Shaping a minibinder for a TonB-dependent receptor plug domain-containing protein

Our target was a TonB-dependent receptor plug domain-containing protein from Bacteroidota.

Its sequence: MFGSCSSKRYLLTDSNKDKSFLVNKLKEEKSKGLISKKPIIVVDGVPYRFDYELKDSSLDISKSEIKKIEILEREIGIRIYGDFAKDGVVVITTNKQVDQSERKSEDKPKKSLEESKVLYLLGDKIITKKDLDSLDPDDIESIEVIKNKEAIKKYTSEDYDGVIIINLKK

The site spanned several strands, including the stretch from Glu141 to Ile146, and nearby helices carrying Ile80, Leu113 and Pro137. The binder was an 80-residue minibinder.

Its starting sequence: MSRLRPIRITYYDDGRRLVFDVFFYEPDDDLTAFVRLPDGRVYRYSRGNRSRFRRYMRRYEDAGRYVFEIIDMLFRLFLR

This is the structural model for those sequences.
């Protein structure tokens, strides 16, 4: 909207020098070797690969809306995002409000996990949903959700909607 | 602190298997979950975008509902 065609993709919506705040931050991080030419930009949980997923316009955020900018360590970024993160990952957290009309119109009744009849297993041991509150999440390696009716029969003869198996680290 | 090991959540229904890897990361004491979705995209989940994340997960239908509630439970366990 306000910049030249070659540099718009990292500009903010500000009308003053603050529009270049992110650009300058990226330059600084590049000079330190923390990121390269085309880092992934993640804004409030939405990742953009390179700048081709940013339109030919500034980011739809202003400097004052930015709560936090975080540069992921390269090794961590690659583990999380894969090979697309080879130039680094810049994570932006904003305090921008979510569209209220979209939120309201999409709230439909659905059968939640809380409303389903679910068997919980901790390894081989049957536990209650209340017992989940006593788990140390640092001990959890994986969780399996089994909704296949034939597979459920391996664990119970009762008519459950699903089985959740919590596997702890060794 | 930093938690680099993912918690793998698998969902299995009628031969349909979906895998979500959740990386909890707490830079500057601000707990964040990076959720690697079955298509390889990674969604950043934090306290401020819970409703948006829940809505996004509806694309995985029943799997999304179950997995969201599991991730939300894990998030609450880490916060207490």
């Amino acid at each position: 909207m306000f910049g030249s065609c070659s540099s718009k993709r990292y500009l903010l919506t500000d009308s003053n020098k603050d529009k270049s705040f992110l650009v300058n931050k990226l330059k600084e991080e590049k000079s330190k070797g923390l990121i390269s030419k085309k880092p992934i930009i993640v804004v409030d949980g939405v990742p953009y690969r390179f700048d081709y997923e940013l339109k030919d316009s500034s980011l739809d955020i202003s400097k004052s809306e930015i709560k936090k900018i975080e540069i992921l360590e390269r090794e961590i970024g690659i583990r999380i995002y894969g090979d697309f993160a080879k130039d680094g990952v810049v994570v932006i957290t904003t305090n921008k409000q979510v569209d209220q009309s979209e939120r309201k119109s999409e709230d439909k009744p659905k059968k939640s996990l809380e409303e389903s009849k679910v068997l919980y297993l901790l390894g081989d041991k049957i536990i209650t949903k209340k017992d989940l509150d006593s788990l140390d999440p640092d001990d959890i390696e994986s969780i399996e959700v089994i909704k296949n009716k034939e597979a459920i029969k391996k664990y119970t003869s009762e008519d459950y909607d699903g089985v959740i198996i919590i596997n702890l680290k060794k | 602190m930093s938690r680099l090991r993912p918690i793998r959540i698998t969902y299995y229904d009628d031969g349909r298997r979906l895998v979500f890897d959740v990386f909890f990361y707490e830079p500057d004491d601000d707990l964040t979950a990076f959720v690697r979705l079955p298509d390889g995209r990674v969604y950043r989940y934090s306290r401020g975008n819970r409703s948006r994340f829940r809505r996004y997960m509806r694309r995985y239908e029943d799997a999304g509902r179950y997995v969201f509630e599991i991730i939300d439970m894990l998030f609450r366990l880490f916060l207490r």

Every structure and effect on binding here came from computation, with no experimental measurement. Each trial made several substitutions in the current lead and was compared with it. Residues belong to the binder unless identified as the target's.

In trial 1, predicted binding, given Arg41 to Lys and Phe78 to Lys, stayed level. Arg41 had sat near the target's like-charged Arg49, whereas Lys41 formed a salt bridge with its Glu53. Lys78 kept the contact with target Pro137 and paired with target Asp138. However, Asp62 lost its salt bridge to target Lys147, perhaps offsetting these gains. The starting design remained the current lead.

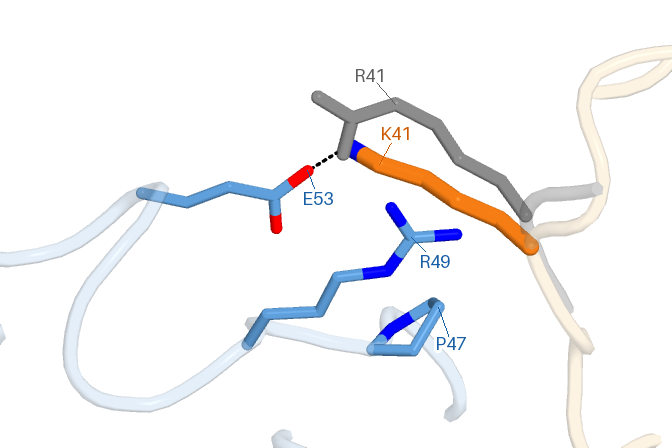
Arg41 to Lys near target Pro47, Arg49 and Glu53, with the old side chain gray, the new one orange and target residues blue. These views use one predicted model apiece and draw its polar contacts as dashes; the discussion ignores those that don't recur across predictions.

Under trial 2's Thr10 to His, Arg36 to Val, Tyr43 to Ser and Ser51 to Gln, modelled binding was essentially unaffected. His10 preserved the backbone hydrogen bonds to target Ile143 and Val145, which need no particular side chain, and reached target Glu144. Val36 traded hydrogen bonds to the target backbone for packing against its Ile80, while Ser43 let go of its Gly45. None was kept.

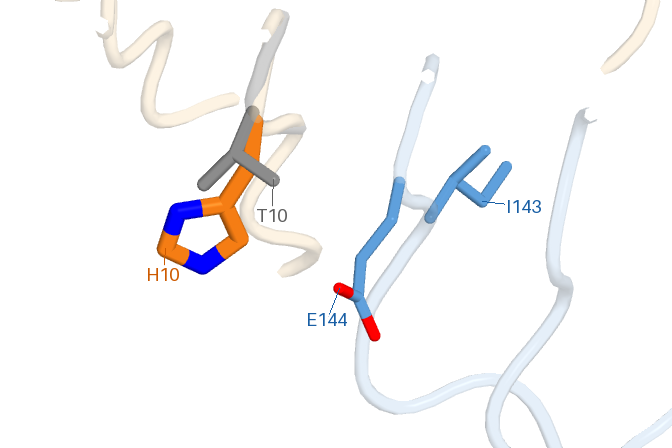
Thr10 to His beside target Ile143 and Glu144, with the old binder laid onto the new pose.

For predicted binding, trial 3's Ile7 to Asn, Arg41 to Tyr, Val42 to Asn and Asp62 to Trp were detrimental. Asn7 only grazed target Ile140, Asn42 put a polar amide against target Ile80 and Tyr81, and Trp62 gave up the salt bridge to target Lys147. Any of these may have outweighed Tyr41's new hydrogen bond to target Glu53.

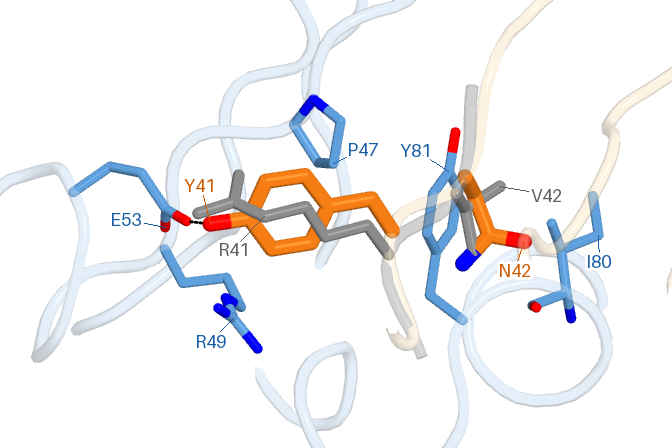
Val42 to Asn and Arg41 to Tyr, with target Pro47, Arg49, Glu53, Ile80 and Tyr81.

As a result of Thr10 to Ile, Tyr11 to Phe, Arg52 to Ala and Arg65 to Ser in trial 4, predicted affinity was neither gained nor lost. Ile10 maintained the strand pairing, and Phe11 lay against target Val145 and Lys147 as tyrosine had, suggesting the hydroxyl was dispensable. Ser65 shed both a like-charge encounter with target Lys110 and a hydrogen bond to the backbone of its Lys111. The current lead stood.

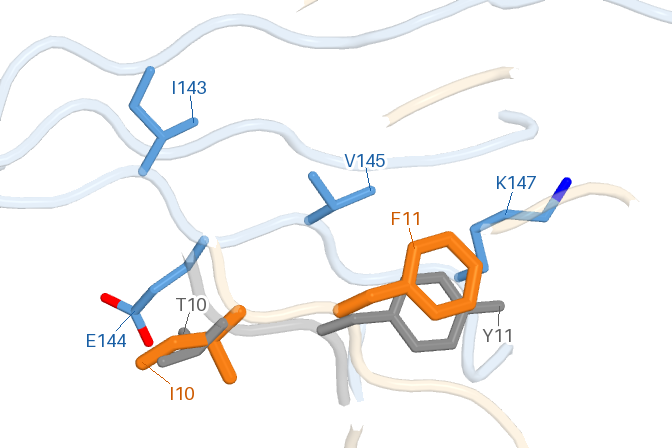
Thr10 to Ile and Tyr11 to Phe along target Ile143, Glu144, Val145 and Lys147.

In trial 5, computed binding, given Arg8 to Asn and Tyr43 to Val, held steady. Asn8 retained the backbone hydrogen bonds to target Glu141 and Ile143, and Val43 still met target Gly45. Neither contact seemed to need the larger side chain, and neither substitution was adopted.

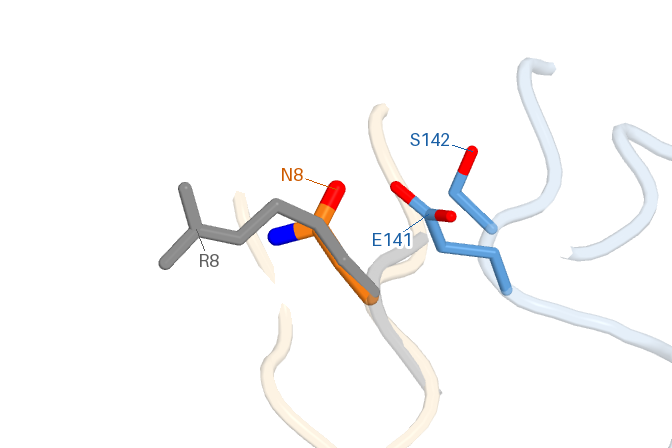
Arg8 to Asn beside target Glu141 and Ser142.

Under trial 6's Arg5 to Lys, Tyr11 to Gln, Arg41 to Gly and Arg80 to Leu, predicted binding was worse. Gln11 still reached target Val145 and Lys147, but neighbouring Tyr12 lost its backbone hydrogen bonds to target Lys147 and Asn148. The end of the strand pairing may have frayed without the ring, although glycine could also have loosened the binder's own sheet.

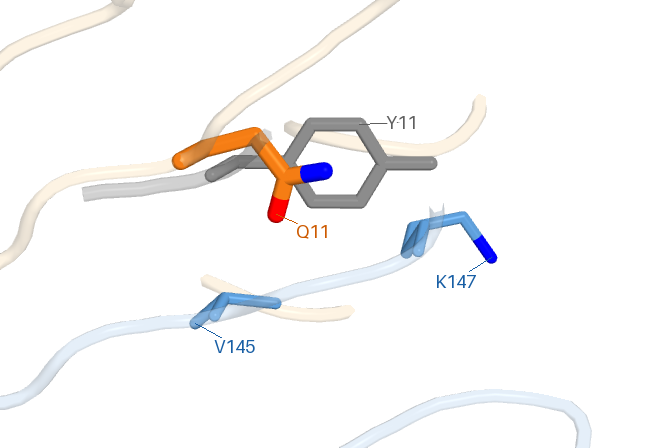
Tyr11 to Gln against target Val145 and Lys147.

As far as modelled binding went, trial 7's Tyr11 to Phe, Leu18 to Glu, Thr32 to Ser and Leu79 to Arg were beneficial. Phe11 kept its contacts with target Val145 and Lys147, and the other positions had no lasting target contact before or after. The contacts offered little explanation, especially as Phe11 had already appeared in a neutral trial. All four substitutions entered the current lead.

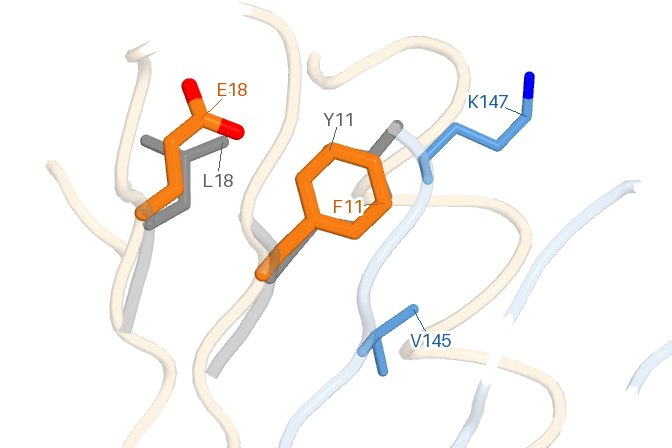
Tyr11 to Phe and Leu18 to Glu, with target Val145 and Lys147.

As a result of Arg5 to Phe, Tyr12 to Asn, Phe34 to Pro and Arg55 to Phe in trial 8, predicted affinity was lost. In the current lead, Arg5 formed a salt bridge with target Asp138, which phenylalanine could not. Asn12 kept its backbone bonds but lost the packing against target Glu144 and Ile146. Pro34, a poor fit for a strand, held target Ile80 but released Leu72 and Tyr81 beside it.

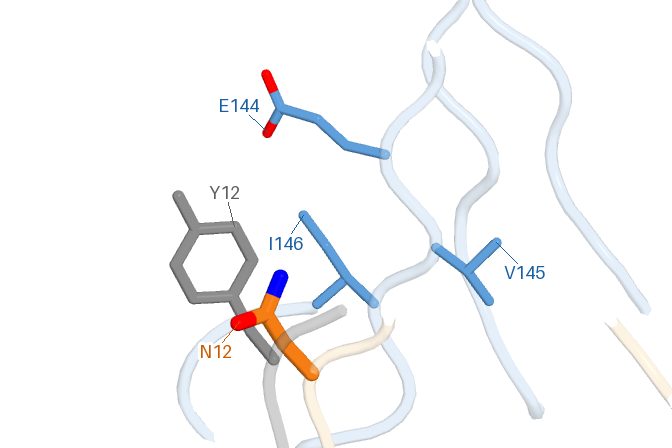
Tyr12 to Asn across from target Glu144, Val145 and Ile146.

In trial 9, predicted binding, given Arg5 to Lys and Tyr25 to Pro, dropped. Lys5 failed to maintain the salt bridge to target Asp138, though Arg3 picked it up. Pro25 abandoned target Leu72 and Ile76 for the target's Ile80. Uncovering that hydrophobic pair was a plausible cost, as was putting proline in a strand.

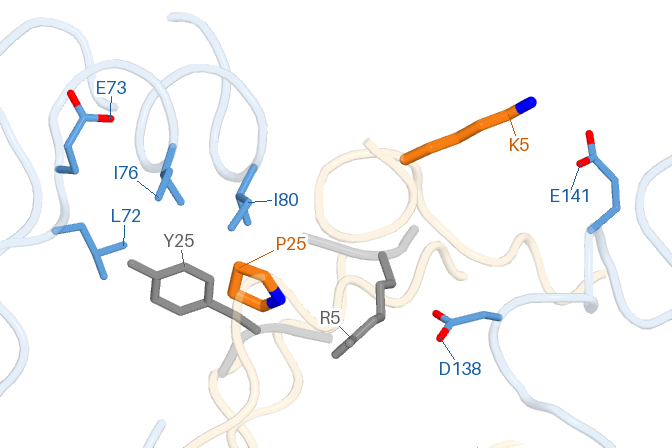
Tyr25 to Pro and Arg5 to Lys, with target Leu72, Ile76, Ile80 and Asp138.

Under trial 10's Leu4 to Ser, Ile7 to Val, Asp14 to Tyr and Tyr25 to Ala, computed binding was weaker. Ser4 surrendered leucine's packing against target Ile76, Arg79 and Ile80, and Ala25 scarcely reached that helix. Val7 shifted from target Ile140 to Ile143, while Tyr14 met target Asn148. Shrinking several nonpolar contacts together probably left too little cover.

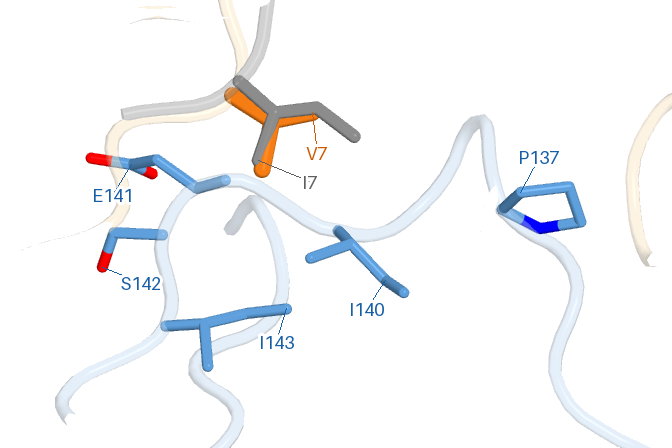
Ile7 to Val near target Pro137, Ile140 and Ile143.

For predicted binding, trial 11's Tyr43 to Arg and Arg52 to Leu were neutral. Arg43 only brushed the target's Gly45, where tyrosine had rested, while Leu52 found target Val98 and Asp99. This edge of the interface appeared permissive, and the current lead was unchanged.

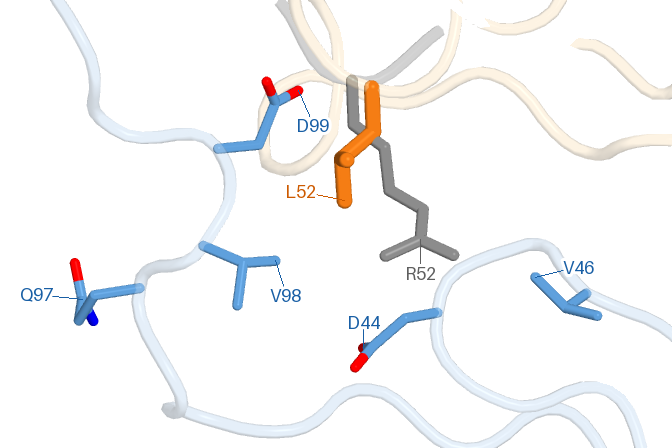
Arg52 to Leu among target Asp44, Val46, Val98 and Asp99.

As a result of Arg8 to Leu, Tyr25 to Met, Tyr43 to Arg and Leu74 to Tyr in trial 12, modelled affinity declined. Leu8 kept its backbone bond, and Arg43, tolerated earlier, touched target Val46. The likelier causes were Met25, which made only glancing contact with target Leu72 and Ile76, and the bulkier Tyr74, which left target Ile143 for Pro137 and Ile140.

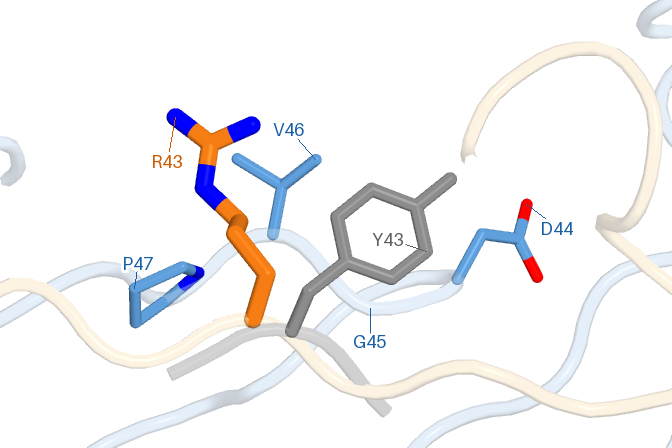
Tyr43 to Arg beside target Asp44, Gly45, Val46 and Pro47.

In trial 13, predicted binding, given Ile7 to Tyr and Asp14 to Thr, stayed level. Tyr7 preserved the packing against target Ile140 and hydrogen-bonded to the backbone of its Pro137, while Thr14 bonded to its Asn148. Leu74 meanwhile lost target Ile143. The added hydrogen bonds brought no net benefit, and the pair was set aside.

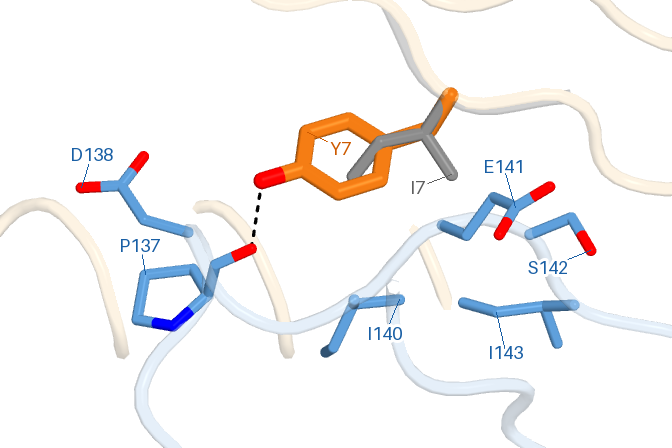
Ile7 to Tyr near target Pro137, Ile140 and Ile143.

Under trial 14's Phe23 to Trp, Phe34 to His, Ile70 to Phe and Leu77 to Trp, predicted binding was far worse. Trp23 and Phe70 kept their predecessors' partners, Trp77 spread onto target Leu132 and Leu135, and His34 exchanged packing against target Tyr81 for a hydrogen bond. The contacts alone did not explain so large a drop. Crowding by larger rings, or polar histidine in a hydrophobic patch, might have been responsible.

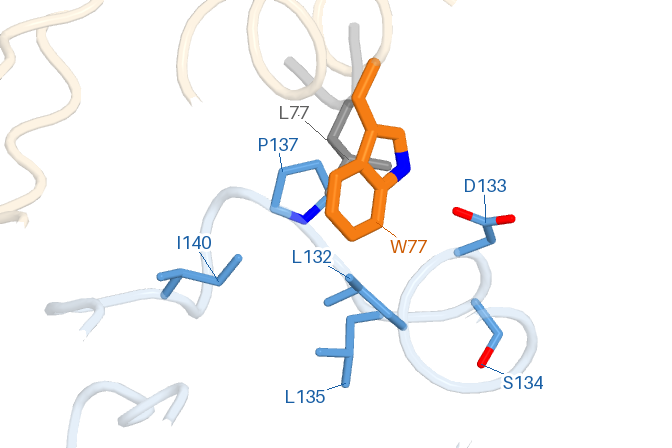
Leu77 to Trp against target Leu132, Asp133, Leu135 and Pro137.

As far as computed binding went, trial 15's Asp13 to Glu, Asp14 to Ser, Arg58 to Phe and Leu74 to Val were neutral. Glu13 still lay against target Lys147, and Ser14 stayed marginal. Phe58 forfeited a salt bridge to target Glu106, and Val74 withdrew from target Ile143, which Ile7 now touched, possibly compensating. None was carried forward.

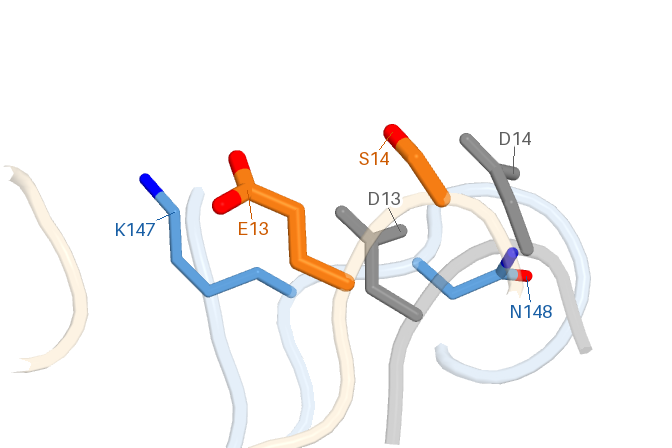
Asp13 to Glu and Asp14 to Ser near target Lys147 and Asn148.

As a result of Phe23 to Leu, Phe34 to Leu, Glu69 to Tyr and Leu77 to His in trial 16, predicted affinity fell. Both leucines reached target Ile80, but Leu34 missed the target's Leu72 and Tyr81, and Leu4 and Tyr25 also lost contacts nearby. Tyr69 gained hydrogen bonds to target Tyr120 and Lys129, and His77 to the backbone of its Asp133, apparently too little to repay the thinner packing.

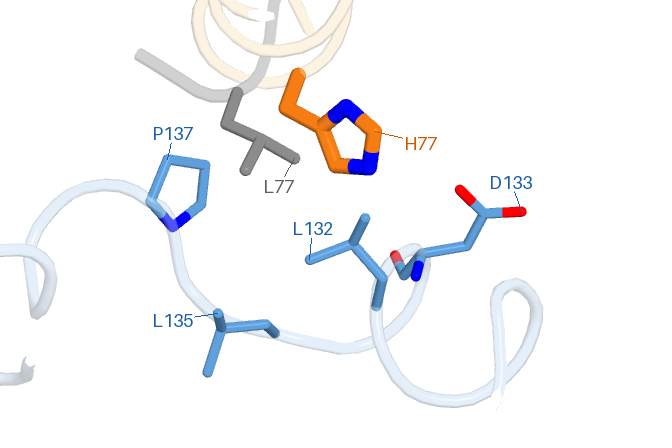
Leu77 to His near target Leu132, Asp133, Leu135 and Pro137.

In trial 17, predicted binding, given Pro6 to Glu and Arg55 to Pro, rose. Glu6, like the proline, merely skirted target Arg79 and Glu141, and Pro55 gave up a faint contact with target Ser101. Elsewhere, Ile7 gained target Ile143, Tyr56 target Val46, and Glu69 target Ser112. The benefit may have been indirect, perhaps from a more regular first strand. Both substitutions joined the current lead.

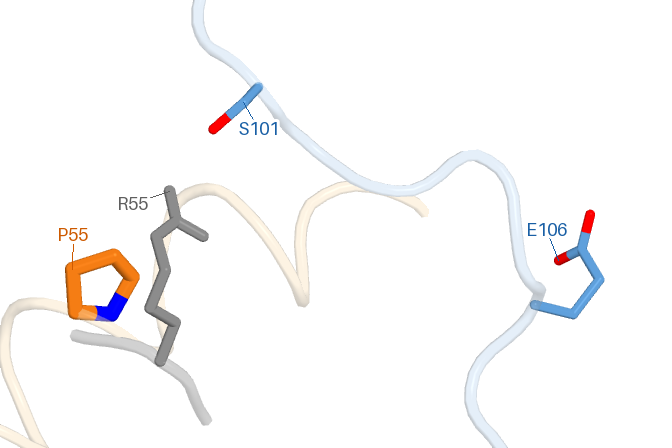
Arg55 to Pro, with target Ser101 and Glu106.

Under trial 18's Arg8 to Lys, Phe11 to Leu, Tyr25 to Phe and Arg80 to Gln, modelled binding was worse. Lys8 kept its backbone bond, but Leu11 lost target Lys147, Phe25 lost target Leu72, and Gln80 lost arginine's hydrogen bonds to the backbone of target Asp133 and Leu135. These losses may have added up.

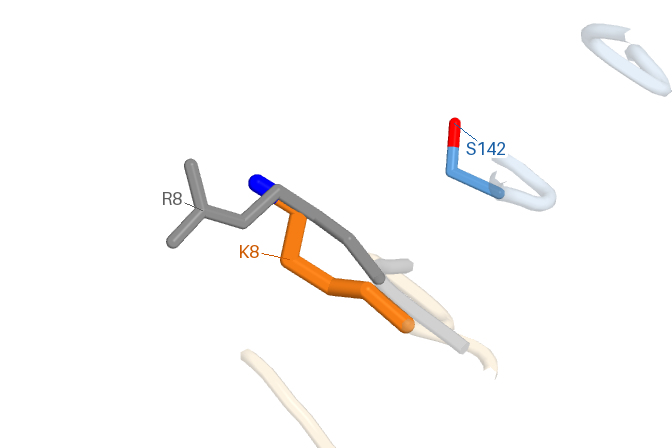
Arg8 to Lys beside target Ser142.

The best design was therefore that of trial 17, with a confidently modelled interface and far better predicted binding than the start. It carried Pro6 to Glu, Tyr11 to Phe, Leu18 to Glu, Thr32 to Ser, Arg55 to Pro and Leu79 to Arg.

Its sequence: MSRLREIRITFYDDGRREVFDVFFYEPDDDLSAFVRLPDGRVYRYSRGNRSRFRPYMRRYEDAGRYVFEIIDMLFRLFRR

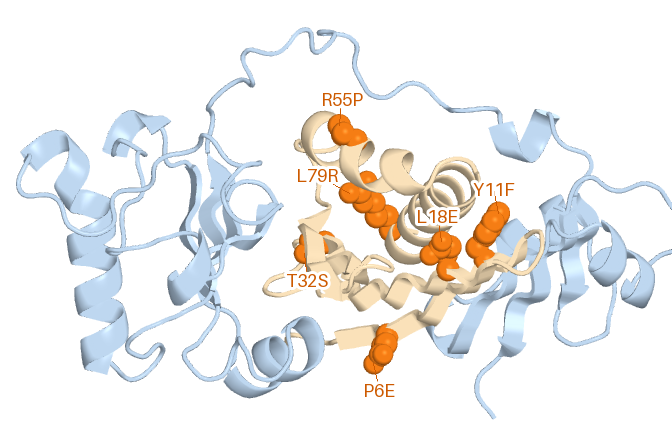
The final complex, with the target pale blue, the binder pale orange and side chains that differ from the start as orange spheres.

Because substitutions came in groups, lessons about single positions remained inferences. The predictions favored a binder strand paired through positions 8, 10 and 12 with the target's Ile143 to Lys147. Side chains could vary at 8 and 10, while aromatic rings suited 11 and 12, and isoleucine or tyrosine suited 7. Over the target's Leu72, Ile76, Ile80 and Tyr81, they favored hydrophobic cover from Leu4, Phe23, Tyr25, Phe34 and Val42. Along the binder's second helix, Tyr66 and the aliphatic Ile70 and Leu77 covered target Leu113, Ile143 and Pro137, with Arg5, Asp62 and Arg80 adding polar contacts around the rim.

The predictions disfavored proline at 25 or 34, smaller or polar side chains over the hydrophobic patch, and bulky rings at 70, 74 or 77. Extra salt bridges and hydrogen bonds at the edges brought no clear gain, whereas both improvements left the main packing intact and mostly changed residues that had little contact with the target.